The site on this Clostridium botulinum HTH crp-type domain-containing protein poses a mixed chemical problem. One loop places two acidic side chains, an aromatic ring and an arginine in a row, so a binder must accommodate opposite charges and a nonpolar surface within a short stretch.

Target sequence: MYKRQGIYIVELNNVKKSILIDAKFILSYKLNSSEVGFIYYIVFKYYTSNLNDWIIIKFDEVSEDLGVTKGTISKWLKKLEQKNILIHEDFRSTLWKFNNNIEIYEISSR

Starting antibody Fv: VH: DVHLQESGPGLVKPSQSLSLTCYVTGYPISRRLIGTWIRQFPGNKLEWMGYIGSLGYTNYNPSLKNRISITRDTSKNQFFLKLNSVTAEDTASYYCAANLVGSKTGFQYWGQGTTLTVSS VL: QIVLTQSPAIMSASPGEKVTLTCSASSTVDDSYFYWYQQKPGSSPKLWIYSASNLASGVPARFSGSGSGTSYSLTISSLEAEDGASYFCHQYHLQLETFGGGTKLEIK

Predicted complex (target, then binder):
Amino acid sequence: MYKRQGIYIVELNNVKKSILIDAKFILSYKLNSSEVGFIYYIVFKYYTSNLNDWIIIKFDEVSEDLGVTKGTISKWLKKLEQKNILIHEDFRSTLWKFNNNIEIYEISSR
Amino acid sequence: DVHLQESGPGLVKPSQSLSLTCYVTGYPISRRLIGTWIRQFPGNKLEWMGYIGSLGYTNYNPSLKNRISITRDTSKNQFFLKLNSVTAEDTASYYCAANLVGSKTGFQYWGQGTTLTVSS
Amino acid sequence: QIVLTQSPAIMSASPGEKVTLTCSASSTVDDSYFYWYQQKPGSSPKLWIYSASNLASGVPARFSGSGSGTSYSLTISSLEAEDGASYFCHQYHLQLETFGGGTKLEIK
């Protein structure tokens, strides 16, 4: 059963994972399509069991995966920080995490 | 106060690896210290090599990516540089430097540097 | 990556003179992540100015920093003999850091 607002990681029969980004979450944070796609990428790539931990975002790797410039990645990250969705450890750091108020749920369908 | 000091072999033969140690006193490297390696070539040009963060994650200069490894030992309060397949172009003075997480001051702490010569 | 260019490589001036050192960037730099270091012969670099205009602890008030975008400068309002050193600019951009080639300031 899904809550009404947030990001959902759905495991189907322990084989596949899907990511659902709730429409009310998108509207509440005023996310554009690029920001939604980038959040999807982050959650998909770093779908460990502890989503409140620091994640490593290296601009070289993301640029290769998504075919975008490092400047674009930096702009997306700054926007998500300004919206209080992500926290950056330090300006030199490759470590980011979701802000504690961001609701991320793991749901298993059996 | 945070103090840094480098230690290393001084001379390395081509194609071998260099290994340097940064000894840190006055602050636990596991707390909020970001440890950085910087080298200075003959002719005084400075190059950022990479860093190891307070949680143990690294980031490297792409020009060194396949040759560099930065590690740490929190029990000894030390972090390390390893550079593989060295050539004469790696002859430089090597510095460890640091800043604290949240500080906007750049590299606030520096060791004295240690010179490394790559020669047959 | 951003190339920082410092010219001239060597500059001479007399005590009491106003001196301005320049650093040009190949593309726009965030002045919040722009720095100057002083290095005397035989010593390591020392943080001198951070965020383009803020003096590091212990730096004499005769020093100032300014600039934005691609053009930055360090100014010494009245040169002292102890100011003879090499000065390096430094910047952070997109998980990369670069230094300028330095300007050696010689006191006459």

All structures are models, and each verdict on whether an edit strengthens, weakens or maintains binding comes from computation rather than measurement. Numbering is sequential along each chain, not by an antibody scheme. Binder residues are marked heavy-chain or light-chain, and unmarked residues belong to the target. Each round edits the incumbent, the best design so far, and is compared with it.

## Round 1: heavy-chain L55I

This CDR-H2 edit leaves predicted affinity about the same. Leucine rests against Trp54 and Leu95, whereas isoleucine keeps only the Leu95 contact. Heavy-chain Tyr57 gains hydrogen bonds to Glu89 and Ser93, which may offset the loss. The starting design remains the incumbent.

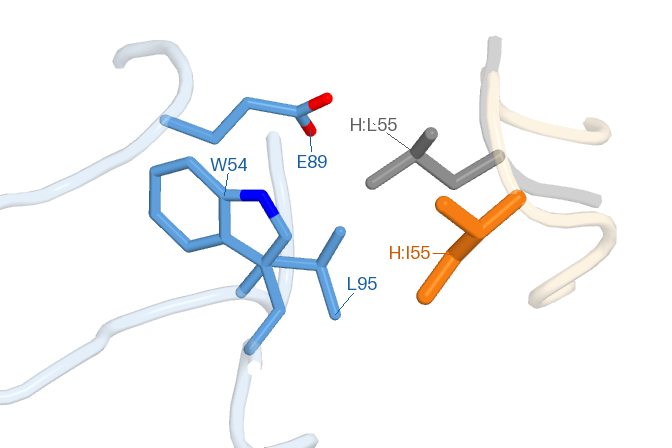
Heavy-chain L55I, with the old side chain gray, the new one orange, and target residues Trp54, Glu89 and Leu95 blue. Each close-up shows one of several predicted models, with close polar atoms joined by dashes; the text goes by what most predictions agree on, which may be fewer bonds.

## Round 2: heavy-chain L100I

The same exchange in CDR-H3 is predicted to bind about equally well and is not kept. Leucine only grazes Asp90 and isoleucine makes no consistent target contact, so little appears to be at stake.

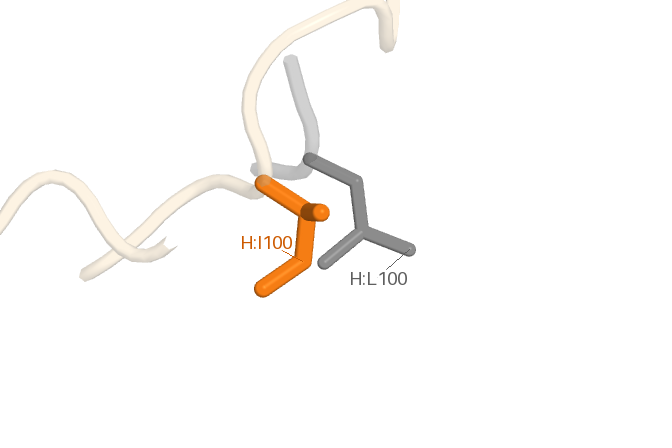
Heavy-chain L100I, with no target residue near enough to draw.

## Round 3: light-chain Y92D

Predicted affinity falls sharply with this CDR-L3 edit, which is rejected. The tyrosine hydrogen-bonds to the Phe91 backbone and lies against Phe91 and Arg92. Aspartate might seem a natural partner for the arginine, but it lacks the ring's reach and surface. The variant cannot be placed reliably on the target, so this explanation rests on the original contacts alone.

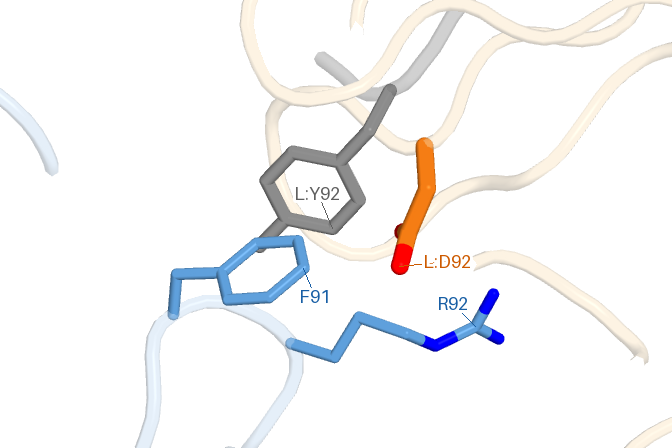
Light-chain Y92D beside Phe91 and Arg92.

## Round 4: light-chain Q95M

This CDR-L3 variant is predicted to bind worse and is dropped. Glutamine hydrogen-bonds to the backbone of Ile57 and Phe59 and packs against Phe59. Methionine, similar in length but without an amide, meets Thr94 instead.

Heavy-chain Tyr51 also loses its bond to the Thr94 backbone, heavy-chain Asn59 its contact with Thr94, and light-chain Leu94 its contact with Phe59. The glutamine's bonds may therefore hold the surrounding interface in register.

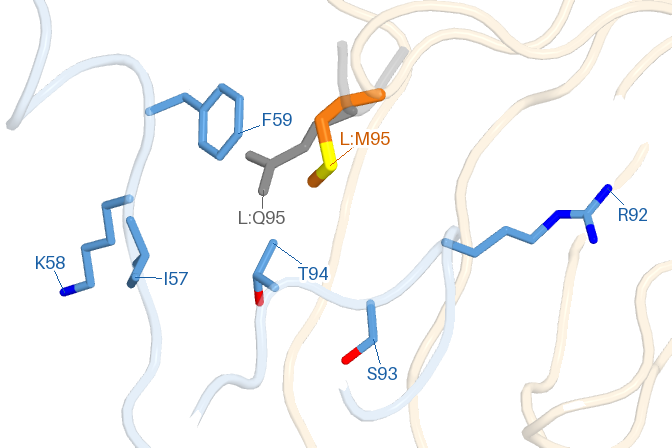
Light-chain Q95M among target residues including Ile57, Phe59 and Thr94.

## Round 5: light-chain D31S

Removing this CDR-L1 charge leaves predicted binding essentially unchanged. Neither aspartate nor serine engages the target consistently, and the incumbent stands.

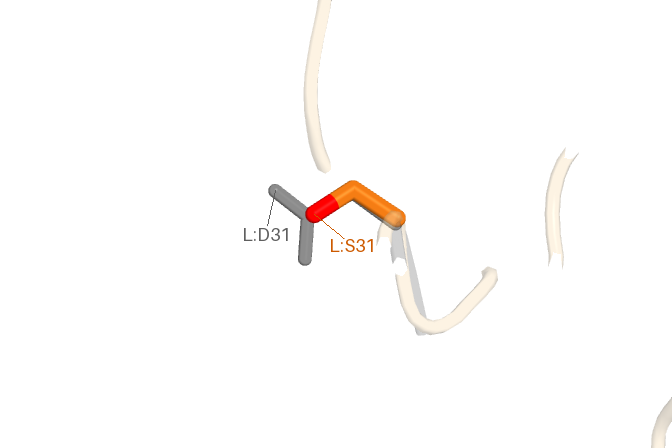
Light-chain D31S, with no target residue in drawing range.

## Round 6: heavy-chain Y51Q

Predicted affinity holds level after this CDR-H2 edit, which is not adopted. Tyrosine hydrogen-bonds to the backbone of both Arg92 and Thr94. Glutamine retains only the Arg92 bond, suggesting that the other is dispensable.

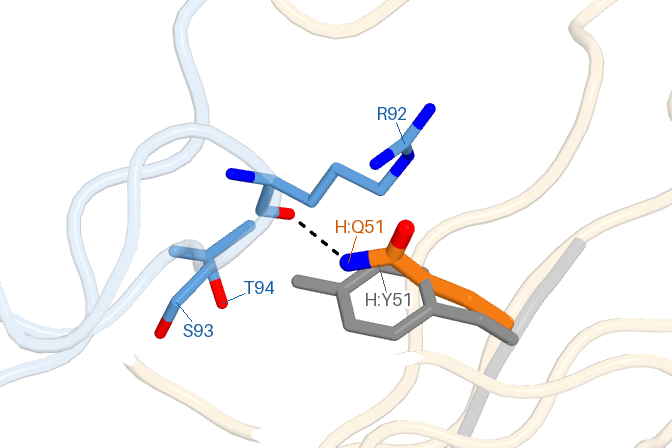
Heavy-chain Y51Q near Arg92, Ser93 and Thr94.

## Round 7: light-chain Y35E

This CDR-L1 variant is expected to be a comparable binder, so the incumbent stays. Tyrosine only brushes Phe91 and Arg92, while glutamate forms a salt bridge with Arg92. The cost of stripping water from the carboxylate may cancel the gain, particularly as light-chain Glu97 already pairs with that arginine.

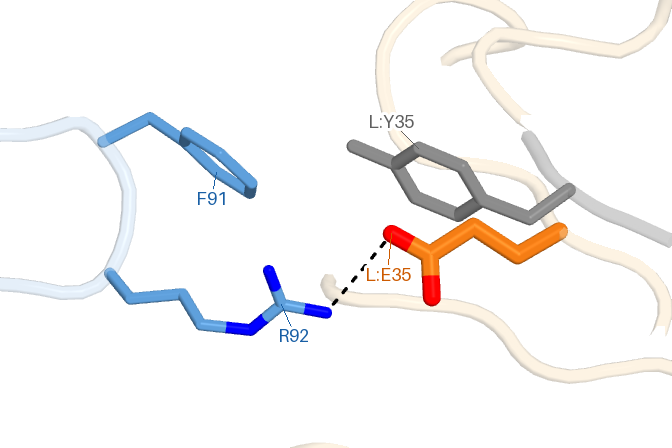
Light-chain Y35E with Phe91 and Arg92.

## Round 8: heavy-chain V101H

Histidine at this CDR-H3 position gives similar predicted binding and is not retained. Valine packs against Glu89. Histidine hydrogen-bonds to that residue's backbone and side chain and packs against both Glu89 and Asp90. Heavy-chain Lys104 also reaches Phe91, and light-chain Tyr35 gains a hydrogen bond and packing with Arg92.

In exchange, heavy-chain Ser54 loses its bond to Glu89, heavy-chain Phe107 its packing with Arg92, and light-chain Tyr92 its packing with Phe91. Gains and losses appear to balance.

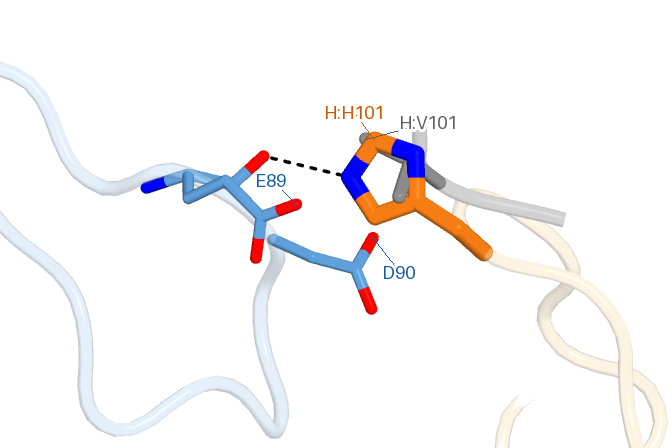
Heavy-chain V101H beside Glu89 and Asp90.

## Round 9: heavy-chain Y51T

With threonine at this CDR-H2 position, predicted affinity is again about the same, and the incumbent is unchanged. The short side chain gives up both of tyrosine's bonds to the target backbone and finds no lasting contact. Together with the glutamine variant, this suggests that those bonds bring little net benefit.

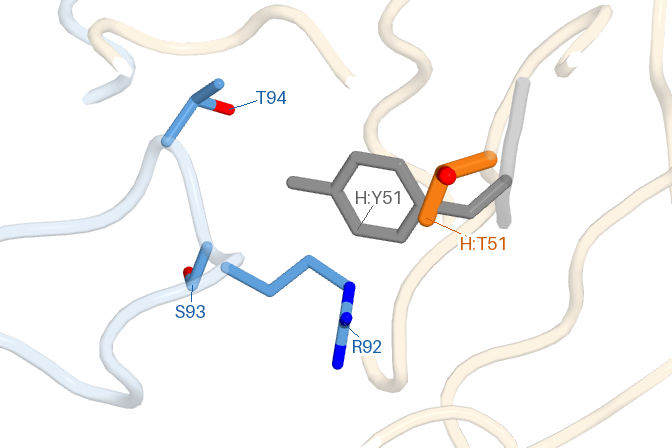
Heavy-chain Y51T near Arg92, Ser93 and Thr94.

## Round 10: light-chain Y92Q

Predicted binding is weaker with this CDR-L3 edit, and it is discarded. Glutamine only skims Phe91 and Arg92, reproducing neither the tyrosine's packing nor its bond to the Phe91 backbone. The penalty is smaller than with aspartate, but both results point to a need for the large, hydroxyl-bearing ring.

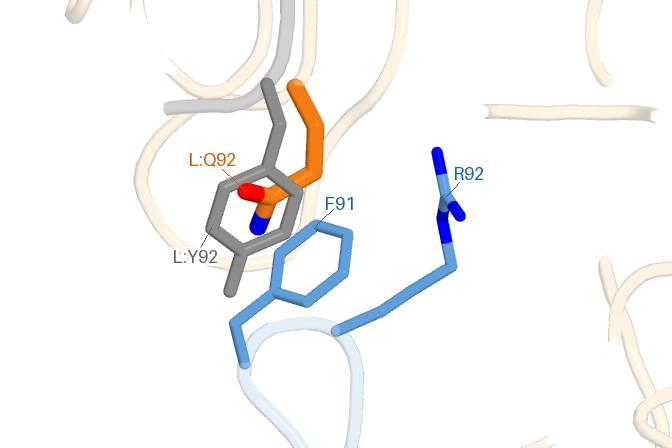
Light-chain Y92Q beside Phe91 and Arg92.

## Round 11: light-chain H90R

This CDR-L3 variant is expected to be a weaker binder and is set aside. Histidine makes marginal contact with Arg92, whereas arginine brings a second positive charge close to it. Repulsion probably outweighs a new hydrogen bond from heavy-chain Asn99 to Arg92.

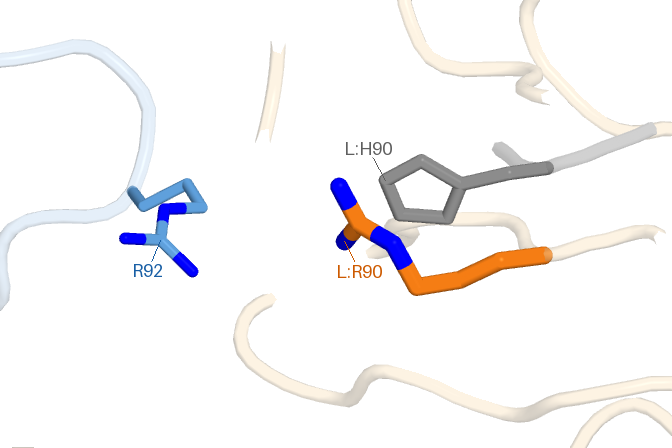
Light-chain H90R next to Arg92.

## Round 12: heavy-chain N59G

Predicted affinity falls with glycine at this CDR-H2 position, so asparagine stays. Its packing against Thr94 disappears with the side chain. Heavy-chain Tyr51 also trades its bond to the Arg92 backbone for contact with Ser93 and a hydrogen bond to Thr94. Lost packing or added backbone flexibility could account for the decline.

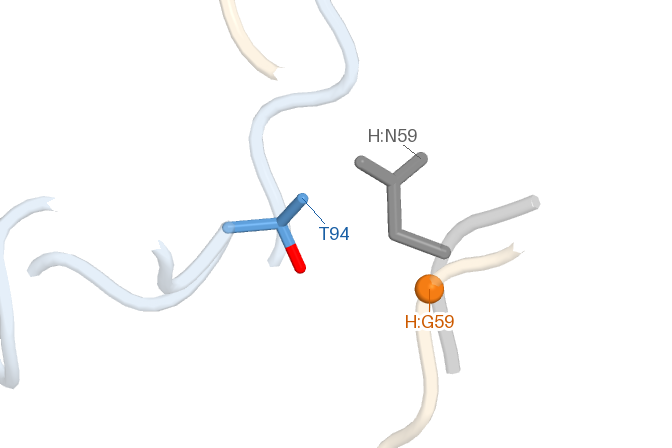
Heavy-chain N59G next to Thr94.

## Round 13: heavy-chain S103T

Adding a methyl group here in CDR-H3 makes no clear difference to predicted binding, and the edit is not kept. Serine and threonine alike make only glancing contact with Asp90 and Phe91.

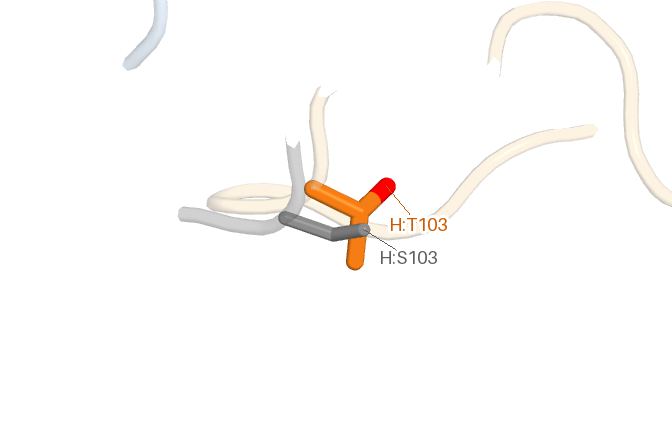
Heavy-chain S103T, with no target residue close enough to show.

## Round 14: heavy-chain N99S

This CDR-H3 variant is predicted to bind better and becomes the incumbent. Asparagine lightly touches Asp90 and Arg92, and serine just grazes Arg92, so the contacts do not explain the gain. A smaller polar side chain may simply fit more easily beside the arginine.

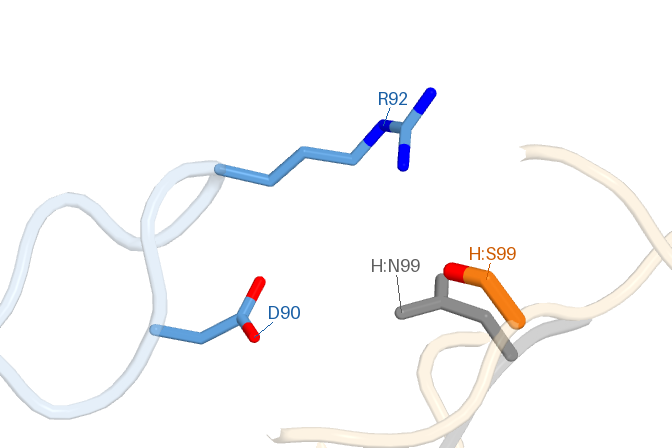
Heavy-chain N99S with Asp90 and Arg92.

## Round 15: heavy-chain I34Y

Predicted affinity rises with this CDR-H1 edit, which is carried forward alongside heavy-chain N99S. In the preceding incumbent, isoleucine scarcely reaches Asp90 and Arg92. Tyrosine packs against Asp90, Arg92 and Ser93, and hydrogen-bonds to Asp90 and the Ser93 backbone. Heavy-chain Tyr57 adds a bond to Ser93 and contact with Thr94.

The ring plausibly fills space that isoleucine leaves open, while its hydroxyl, able to both donate and accept hydrogen bonds, suits this polar loop.

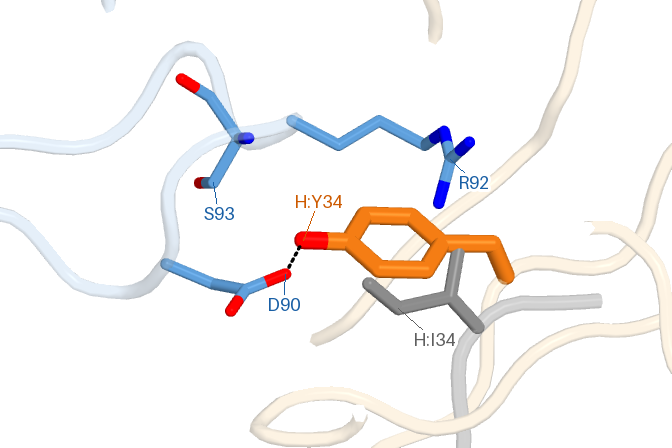
Heavy-chain I34Y with Asp90, Arg92 and Ser93.

## Round 16: light-chain S32L

This CDR-L1 variant is predicted to bind about as well as the new incumbent and is not adopted. Neither serine nor leucine holds a target contact, so the added nonpolar surface apparently finds no partner there.

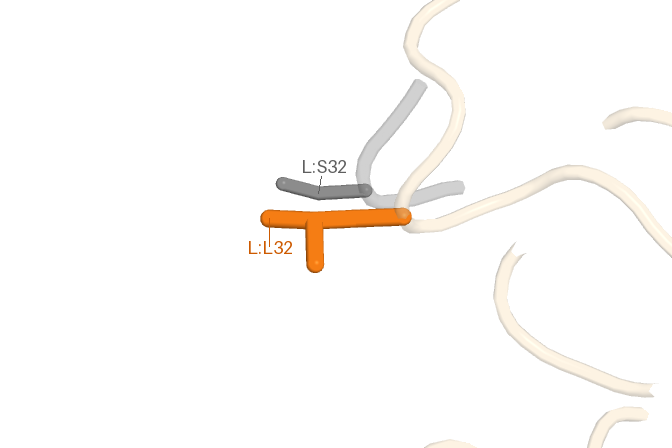
Light-chain S32L, with no target residue near enough to draw.

## The final design

The best design is heavy-chain N99S+I34Y: VH: DVHLQESGPGLVKPSQSLSLTCYVTGYPISRRLYGTWIRQFPGNKLEWMGYIGSLGYTNYNPSLKNRISITRDTSKNQFFLKLNSVTAEDTASYYCAASLVGSKTGFQYWGQGTTLTVSS VL: QIVLTQSPAIMSASPGEKVTLTCSASSTVDDSYFYWYQQKPGSSPKLWIYSASNLASGVPARFSGSGSGTSYSLTISSLEAEDGASYFCHQYHLQLETFGGGTKLEIK

It is expected to be a much stronger binder than the starting Fv, although confidence in its modelled interface is moderate. In this model heavy-chain Ser99 hydrogen-bonds to Arg92, a bond not seen when that edit is first made.

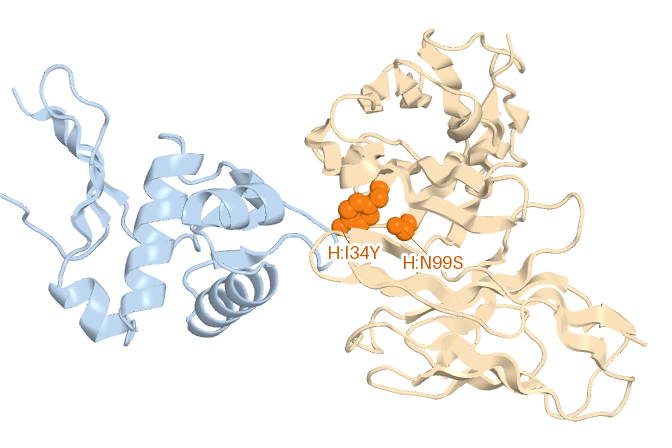
The whole final complex, with the target pale blue, the binder pale orange, and the side chains changed by heavy-chain N99S+I34Y as orange spheres.

## What this target wants

The predictions favor tyrosines that combine packing with hydrogen bonds along the loop from Glu89 to Thr94: light-chain Tyr92 at Phe91 and Arg92, and heavy-chain Tyr34 at Asp90, Arg92 and Ser93. Beside Arg92, which pairs with light-chain Glu97, they prefer the small, polar heavy-chain Ser99. They also favor keeping the amide of light-chain Gln95 for the Ile57 and Phe59 backbone, and heavy-chain Asn59 against Thr94. Light-chain Tyr33, Leu94 and Glu97 and heavy-chain Tyr57 contribute contacts, but their requirements are untested.

The predictions argue against a positive charge at light-chain position 90, smaller polar replacements for light-chain Tyr92, a nonpolar replacement for light-chain Gln95, and glycine at heavy-chain position 59. Heavy-chain positions 51, 55 and 101 tolerate the edits tried, and neither an extra salt bridge to Arg92 nor edits out of the target's reach raise predicted affinity.